# A minibinder against a Cannabaceae transmembrane protein

A histidine sits between an arginine and a tyrosine on one helix of the target, a transmembrane protein from Cannabaceae. Its ring can both pack against a neighbour and exchange hydrogen bonds.

The target sequence: MCAAEMNNNADNFFGDRHLMLLFDAIRDGDLVKTRHYLTMMTPQAVKKLDPDTGKSALHLAAMAGSMDVIKELIEFLHDDNFLEVQGICDGHTALVDAIYYGIKDIVEYMVGRNKGILEIRSNGGLLPVALAFVWGYKEIGQFLYEETPHEALSSEEGKISGATVLTTTIRSLGEFGK

The starting minibinder, 75 residues long: MKRSEWLALSSTERRKELEEYFASKGREYDPEDPEENGLFFNIFDDEEAYDIFYDALDEGKTIKEAFDAVEEYLS

The predicted pose of the binder on its target:
């Protein structure tokens, strides 16, 4: 737990019981309840972070694997830049959490909405494409590699990600043959 | 509007219906003020309010009439 970072962000967290009920519905992948609670809220309120995880509504929807909830949230927020929000503790965007759970169709959807998320590094300094290969998601990793600007992997800040992709790609090709 | 049609609306479309209801009463819907709309917010937490709202739709009443019935129950 990253207690100091959570304390430094206390003003960004929701304390409202109604937002807690919304976030519980999102965590459960429950579109019916999610729609109900969203009807009575503002985008500004829904953009607050969950105090238990330091994560946004989009992170929790990605972790639940719920494409229909993700689409509902993106339509409600009407702000594709919200996909760029990073969790307090790990620096993961919702894209990275979708990668962690191996949910390729959600990964593709999010990248299609905002390609900028391909270039946001987590707290460990790795790009999403590198994390996909580290976590063993070869098909997701290949998709992300094709979408990620070449410059992001060859820059001074992206060198570790580029080296990680190269190393894990060589290992993956050996597993599948040619 | 039928129950099935209401359930198919996105949250944004449902918000428009709610805003029109408040406007018809000479009120402004303020989503930032939970006291002003908290009664409607808890429909899933109050089984009677839930039944009142959806029974009204099943009887062929308008969305505004269904909201009226819930508000009267909660008042």
């Amino acid at each position: 737990m990253c207690a100091a970072e959570m304390n430094n962000n206390a003003d960004n967290f929701f304390g409202d019981r109604h937002l807690m009920l919304l976030f519980d519905a999102i965590r459960d992948g429950d579109l019916v309840k999610t729609r109900h609670y969203l009807t009575m809220m503002t985008p500004q309120a829904v953009k607050k972070l969950d105090p238990d995880t330091g994560k946004s509504a989009l992170h929790l929807a990605a972790m639940a694997g719920s494409m229909d909830v993700i689409k509902e949230l993106i339509e409600f927020l009407h702000d594709d830049n919200f996909l760029e929000v990073q969790g307090i503790c790990d620096g993961h965007t919702a894209l990275v959490d979708a990668i962690y759970y191996g949910i390729k169709d959600i990964v593709e959807y999010m990248v299609g909405r905002n390609k900028g998320i391909l270039e946001i590094r987590s707290n460990g300094g790795l790009l999403p494409v590198a994390l996909a290969f580290v976590w063993g998601y070869k098909e997701i990793g290949q998709f992300l590699y094709e979408e990620t600007p070449h410059e992001a992997l060859s820059s001074e800040e992206g060198k570790i990600s580029g080296a990680t992709v190269l190393t894990t790609t060589i290992r993956s090709l050996g597993e599948f043959g040619k | 509007m039928k129950r099935s049609e209401w359930l198919a609306l996105s949250s944004t479309e449902r918000r428009k219906e709610l805003e029109e209801y408040f406007a018809s009463k000479g009120r402004e819907y303020d989503p930032e003020d939970p006291e002003e709309n908290g009664l409607f917010f808890n429909i899933f937490d109050d089984e009677e309010a839930y039944d009142i709202f959806y029974d009204a739709l099943d009887e062929g009443k308008t969305i505004k009439e269904a909201f009226d019935a819930v508000e009267e129950y909660l008042s």

Every structure and effect on binding described here comes from computation rather than experiment. Substitutions are always in the binder, and each variant is built on and compared with the baseline, the best design so far.

## Binder helices 2 and 3

The first variant combines S11W and R15L in helix 2 with E32D in a loop. The starting design has no reliable placement on the target, so the old residues have no contacts to assign. The predicted effect on binding is unfavorable. The variant cannot be placed reliably either, which leaves the cause open.

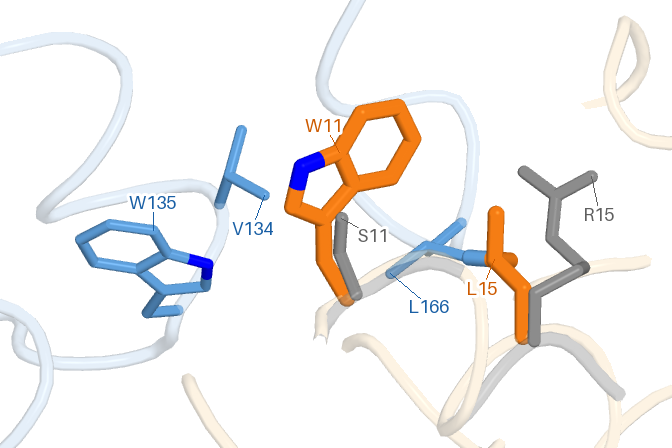
S11W and R15L near target V134, W135 and L166, with the old binder laid onto the new pose, old side chains gray, new ones orange and target residues blue. Dashes in these pictures mark polar contacts in a single prediction; the text follows the consensus of the predictions, so the two can differ.

F40Y adds a hydroxyl to a helix 3 ring with no established partners. The model finds essentially no net effect on binding. Y40 does take a defined position, hydrogen bonding to target H36 and T39 and resting against both and M40, but the starting design remains the baseline.

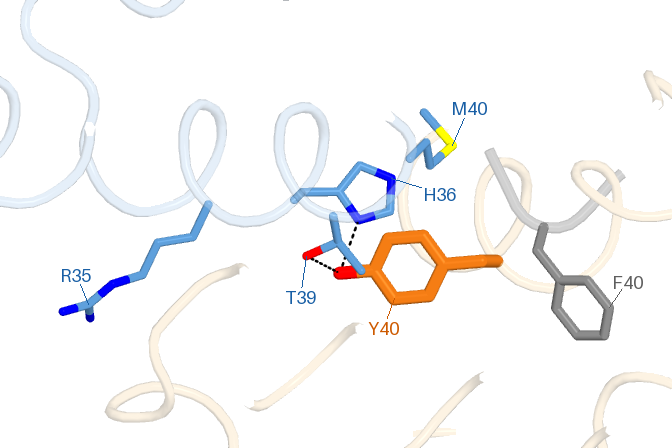
F40Y with target R35, H36, T39 and M40.

P34F replaces a helix 3 proline, also without assignable contacts. Next to the baseline, this variant is predicted to bind worse. There is no trustworthy pose to explain why, though proline may help define the start of that helix.

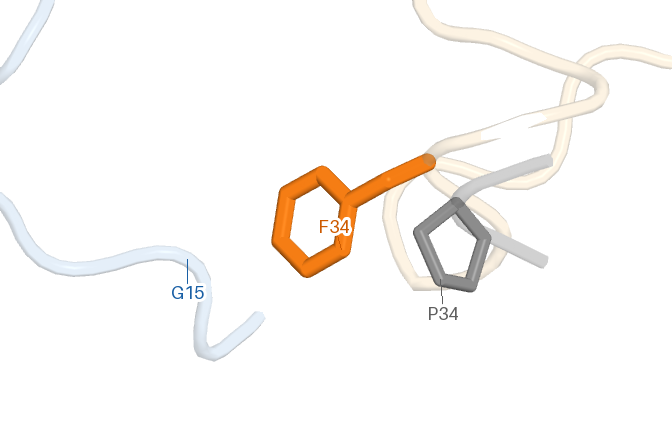
P34F near target G15, with the old binder laid onto the new pose.

R14Q in helix 2 comes with D45E in helix 3, neither old residue having a known partner. The computed outlook is positive, and the pair enters the baseline. Binder E45 forms a salt bridge with target R17 and a hydrogen bond to target Y37, while Q14 grazes target R35, H36 and T39. Glutamate's extra reach may help, as may removing a positive charge near target R35, but the two cannot be separated.

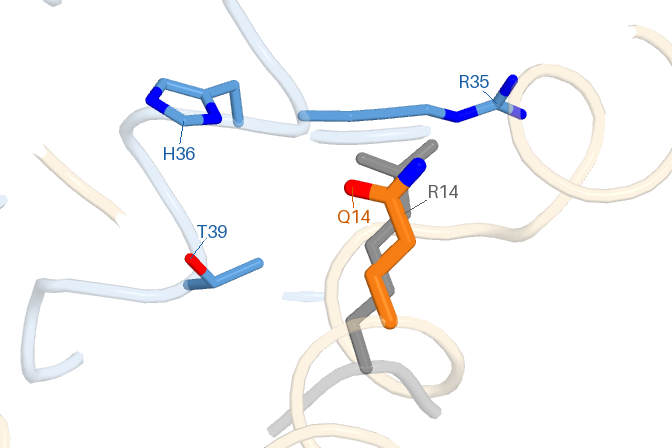
R14Q with target R35, H36 and T39.

## Around target R35, T39 and E72

L9V, S10D and E32L alter three loop residues. Binder L9 makes a backbone hydrogen bond to target R35, S10 brushes target R35 and E72, and E32 lies against target T42. The prediction is strongly unfavorable, and the binder loses its defined placement. An aspartate near target E72 could be repelled, although any of the three might be responsible.

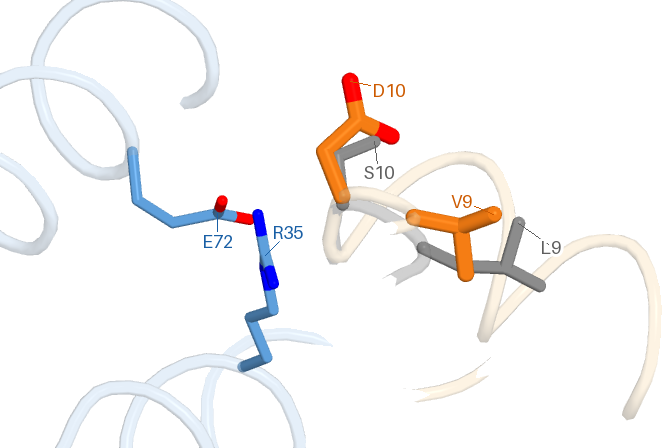
S10D and L9V with target R35 and E72.

S11E changes a helix 2 serine that nestles against target R35 and L38 and hydrogen bonds to target E72 through both backbone and side chain. What follows is a large predicted impairment, with no dependable pose. Glutamate is probably too long for this spot, and it puts a negative charge where a hydroxyl meets the target's carboxylate.

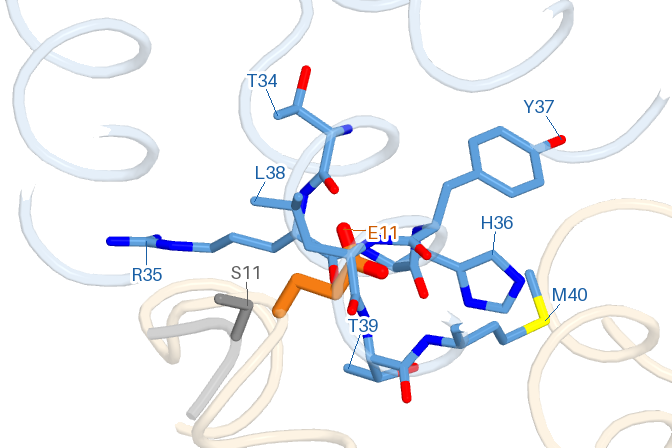
S11E laid onto the baseline pose, with target residues including R35, L38 and T39.

R15V shortens a helix 2 arginine that lies along target T39 and hydrogen bonds to the backbone of target M41. The variant is expected to bind far worse than the baseline, and its position becomes uncertain. Valine has neither the reach nor the donor groups for that bond, and it is also less suited to a helix.

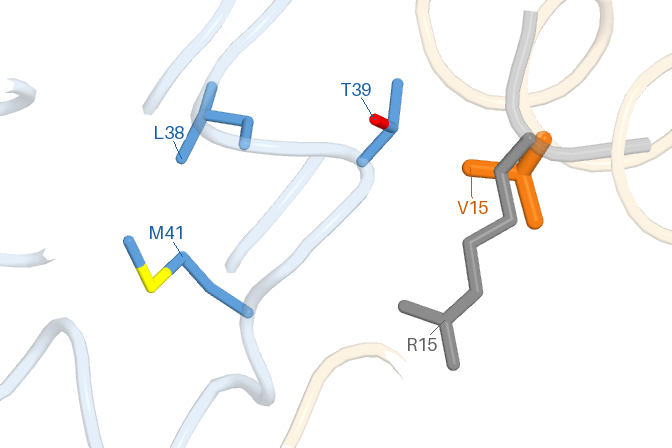
R15V laid onto the baseline pose, with target L38, T39 and M41.

## The helical face of target V32, H36 and M40

L7I and F40I come together. Binder L7, in helix 1, touches target V32 and makes a backbone hydrogen bond to target R35; F40 leans on target H36 and T39, with a backbone hydrogen bond to the histidine. The modelled outlook is neutral, so neither is kept. I7 preserves the leucine's contacts, I40 trades target T39 for M40, and binder E45 loses its salt bridge.

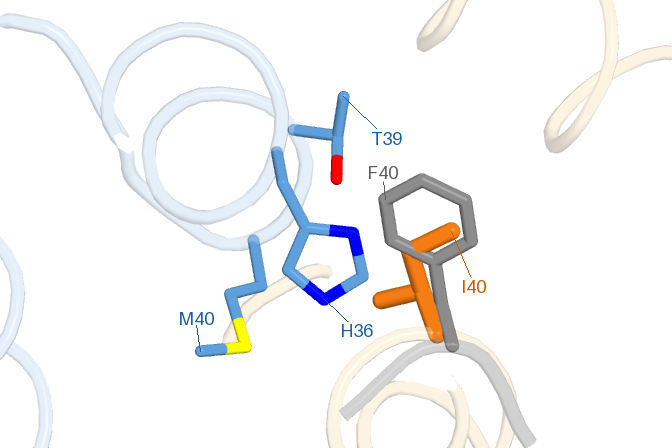
F40I with target H36, T39 and M40.

L7Y puts an aromatic ring in place of that same leucine beside target V32. The computed call is neutral, and leucine stays. Y7 retains the packing and the backbone bond to target R35, suggesting that side-chain shape matters little among these three residues.

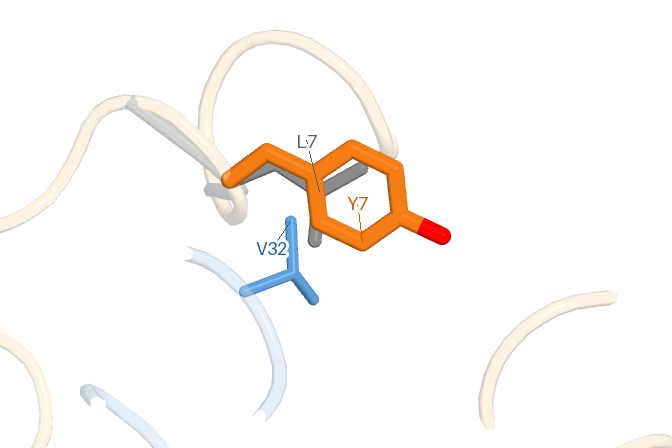
L7Y with target V32.

F40V removes the ring lying against target H36 and T39. The predicted result is enhanced binding, and V40 joins the baseline. It keeps the backbone bond and sits against target H36 and M40; meanwhile binder F41 leaves target Y37 and E45 loses its bridge to target R17. Isoleucine makes the same contacts without a gain in its variant, so contacts alone do not explain this result.

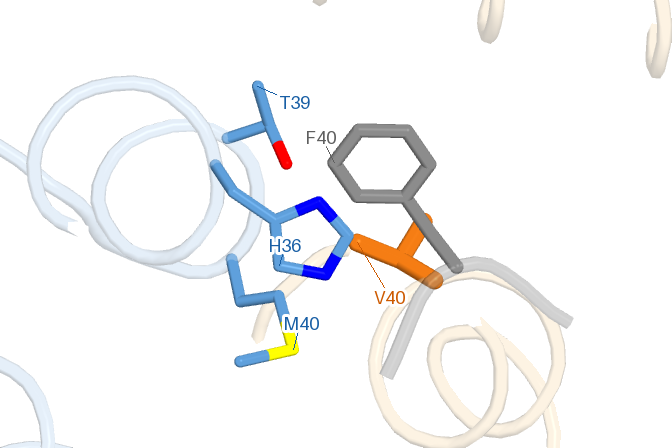
F40V with target H36, T39 and M40.

F44G strips the side chain from a helix 3 residue that contacts target V32, K33 and H36. This variant is modelled to bind better than the baseline and replaces it. G44 gives up the packing but makes a backbone hydrogen bond to target H36. Glycine usually costs helix stability, so the likely compensation is a closer approach to the histidine.

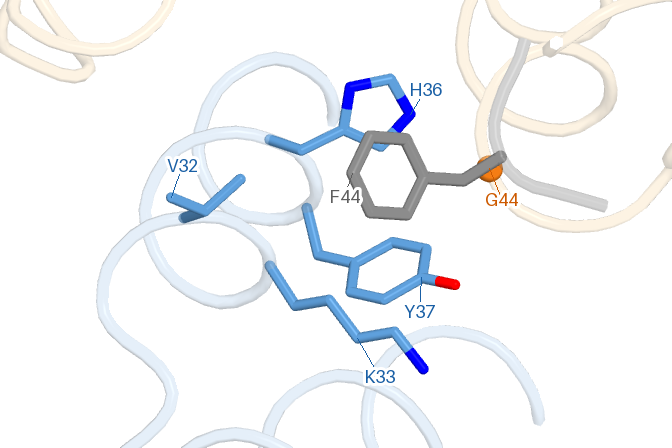
F44G with target V32, K33, H36 and Y37.

## The end of the helix, at target T39 and M40

A8S, L18E and Y29F are combined. Binder A8 in helix 1 skims target R35, L18 in helix 2 just reaches target T39, and loop residue Y29 hydrogen bonds to that threonine's backbone. The predicted effect is very unfavorable, and no reliable pose remains. Phenylalanine lacks the bonding hydroxyl, and a charge at binder position 18 might disturb the fold, but neither explanation is isolated.

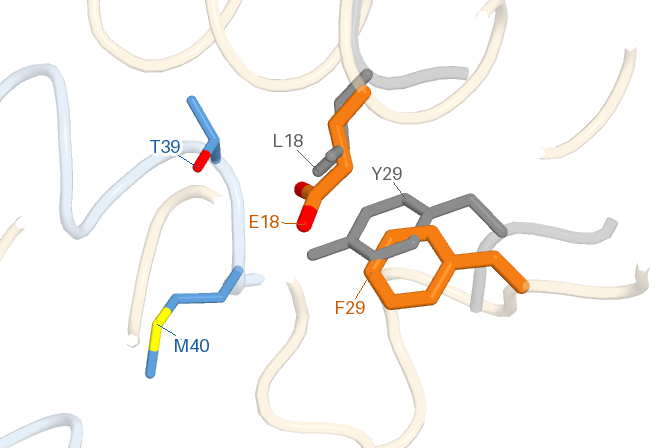
Y29F and L18E laid onto the baseline pose, with target T39 and M40.

V40Y puts a ring where valine meets target H36 and M40. Computed binding shows little net change, and the baseline stands. Y40 adds a hydrogen bond to target H36 and contact with T39, while binder Q14 and N37 settle against target T39 and M40 respectively. More contacts need not make a better design.

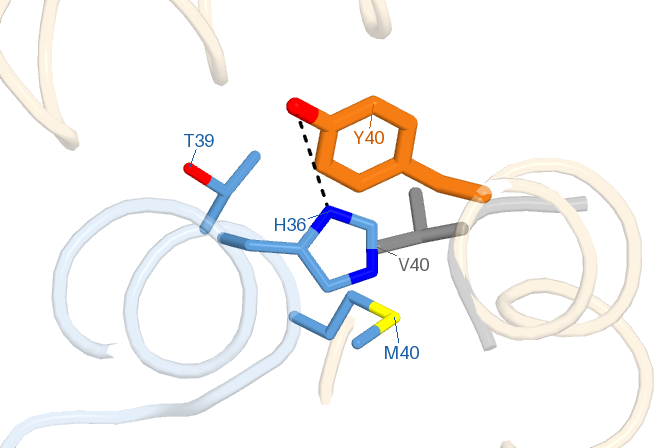
V40Y with target H36, T39 and M40.

V40Y is next paired with R3K in helix 1 and T62S in a loop; of the old residues, only the valine steadily touches the target. This combination is predicted to bind better, and all three are carried forward. Y40 covers target H36, T39 and M40, keeping the backbone bond but lacking the extra bond to the histidine. Binder S11 and Q14 gain hydrogen bonds to target T39, while I43's packing and G44's bond with target H36 disappear, as does P31's contact with target M40. K3 and S62 make no lasting contact. Since V40Y alone is neutral, one or both presumably act indirectly, perhaps together with the tyrosine.

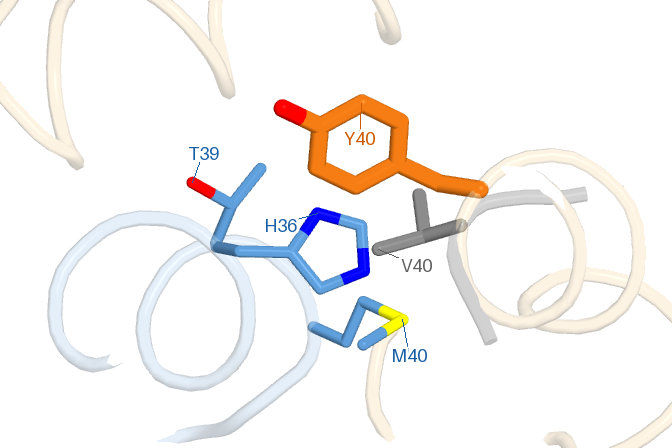
V40Y in the combined variant, with target H36, T39 and M40.

S11D, N37Y and Y40L change three contact residues. Binder S11 bonds to target T39 and E72, N37 in helix 3 touches target M40 and bonds to its backbone, and Y40 spans target H36, T39 and M40. The predicted outlook is sharply negative, with no credible placement. A carboxylate facing target E72 would fit the S11E result, though the other substitutions may contribute.

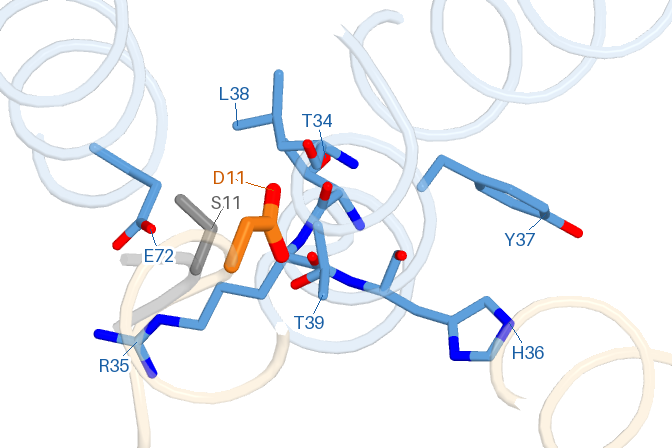
S11D laid onto the baseline pose, with target residues including R35, L38, T39 and E72.

N37E alone replaces the asparagine bonded to the backbone of target M40. The model's call is unfavorable, and asparagine stays. E37 only grazes target R17, and binder S11 and Q14 lose their bonds to target T39. Glutamate cannot donate a hydrogen bond as the amide does, and the losses in helix 2 suggest that the binder shifts.

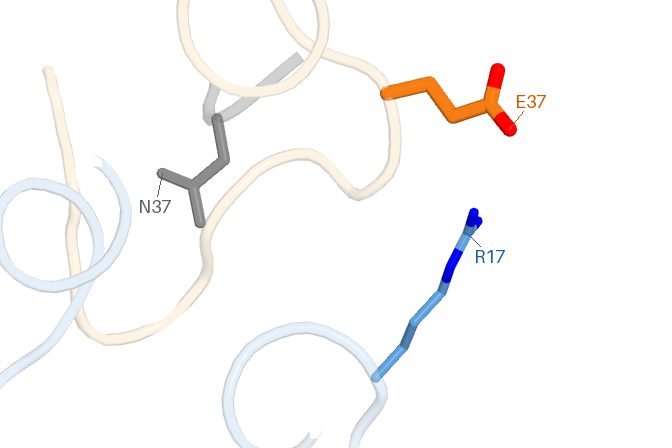
N37E near target R17, with the old binder laid onto the new pose.

## Behind the contact surface

W6F in helix 1 and T12S in helix 2 trim residues with no persistent target contact. Predicted binding is enhanced, and both are kept. Neither new residue steadily touches the target, but binder I43 and G44 regain their contacts with target H36, while N37 loses its hydrogen bond to target M40. A small adjustment within the binder is plausible, with the credit unassigned. That bond also appears dispensable, so its loss is unlikely to explain N37E by itself.

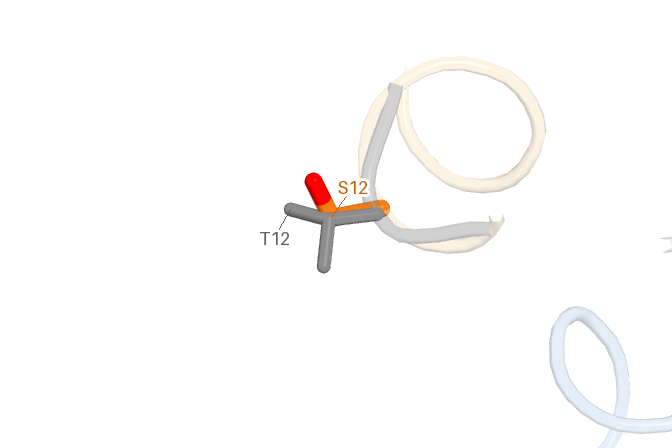
T12S, with no target residue close enough to be drawn.

## The interface as a whole

This last variant is the best overall, predicted to bind far better than the start and with a confidently modelled interface. It carries R3K, W6F, T12S, R14Q, F40Y, F44G and D45E.

Its sequence: MKKSEFLALSSSEQRKELEEYFASKGREYDPEDPEENGLYFNIGEDEEAYDIFYDALDEGKSIKEAFDAVEEYLS

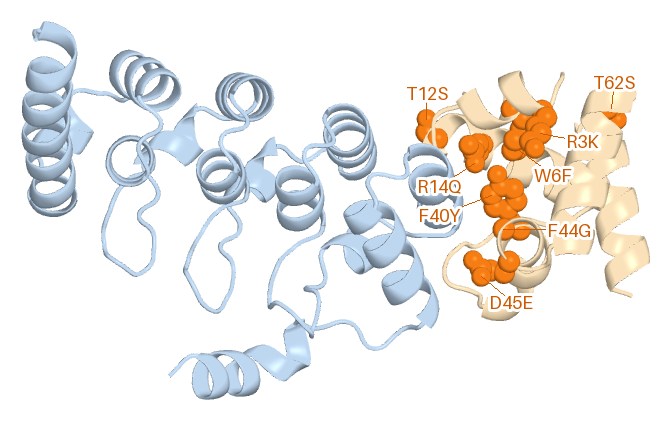
The final complex, with the target pale blue, the binder pale orange and side chains that differ from the start as orange spheres.

The predictions favor a binder that holds the target helix from R35 to M40 with two helices of its own. On helix 2 they favor polar side chains: a small hydroxyl at position 11 for target E72, glutamine at 14 for target T39, and a long donor, arginine, at 15 for the backbone of target T39 and M41.

On helix 3 they favor asparagine over glutamate at 37, beside target M40, and glycine over phenylalanine at 44, beside target H36. Binder position 40 packs against both target residues, with valine or tyrosine serving according to context. In the final model, binder F41 meets target H18, L21 and M40, I43 meets target H36, and E45 bonds to target Y37, though none is tested alone.

The predictions argue against an acid at binder position 11 or 37 and a short hydrophobic residue at 15, and they give no reason to add bulk simply to collect contacts.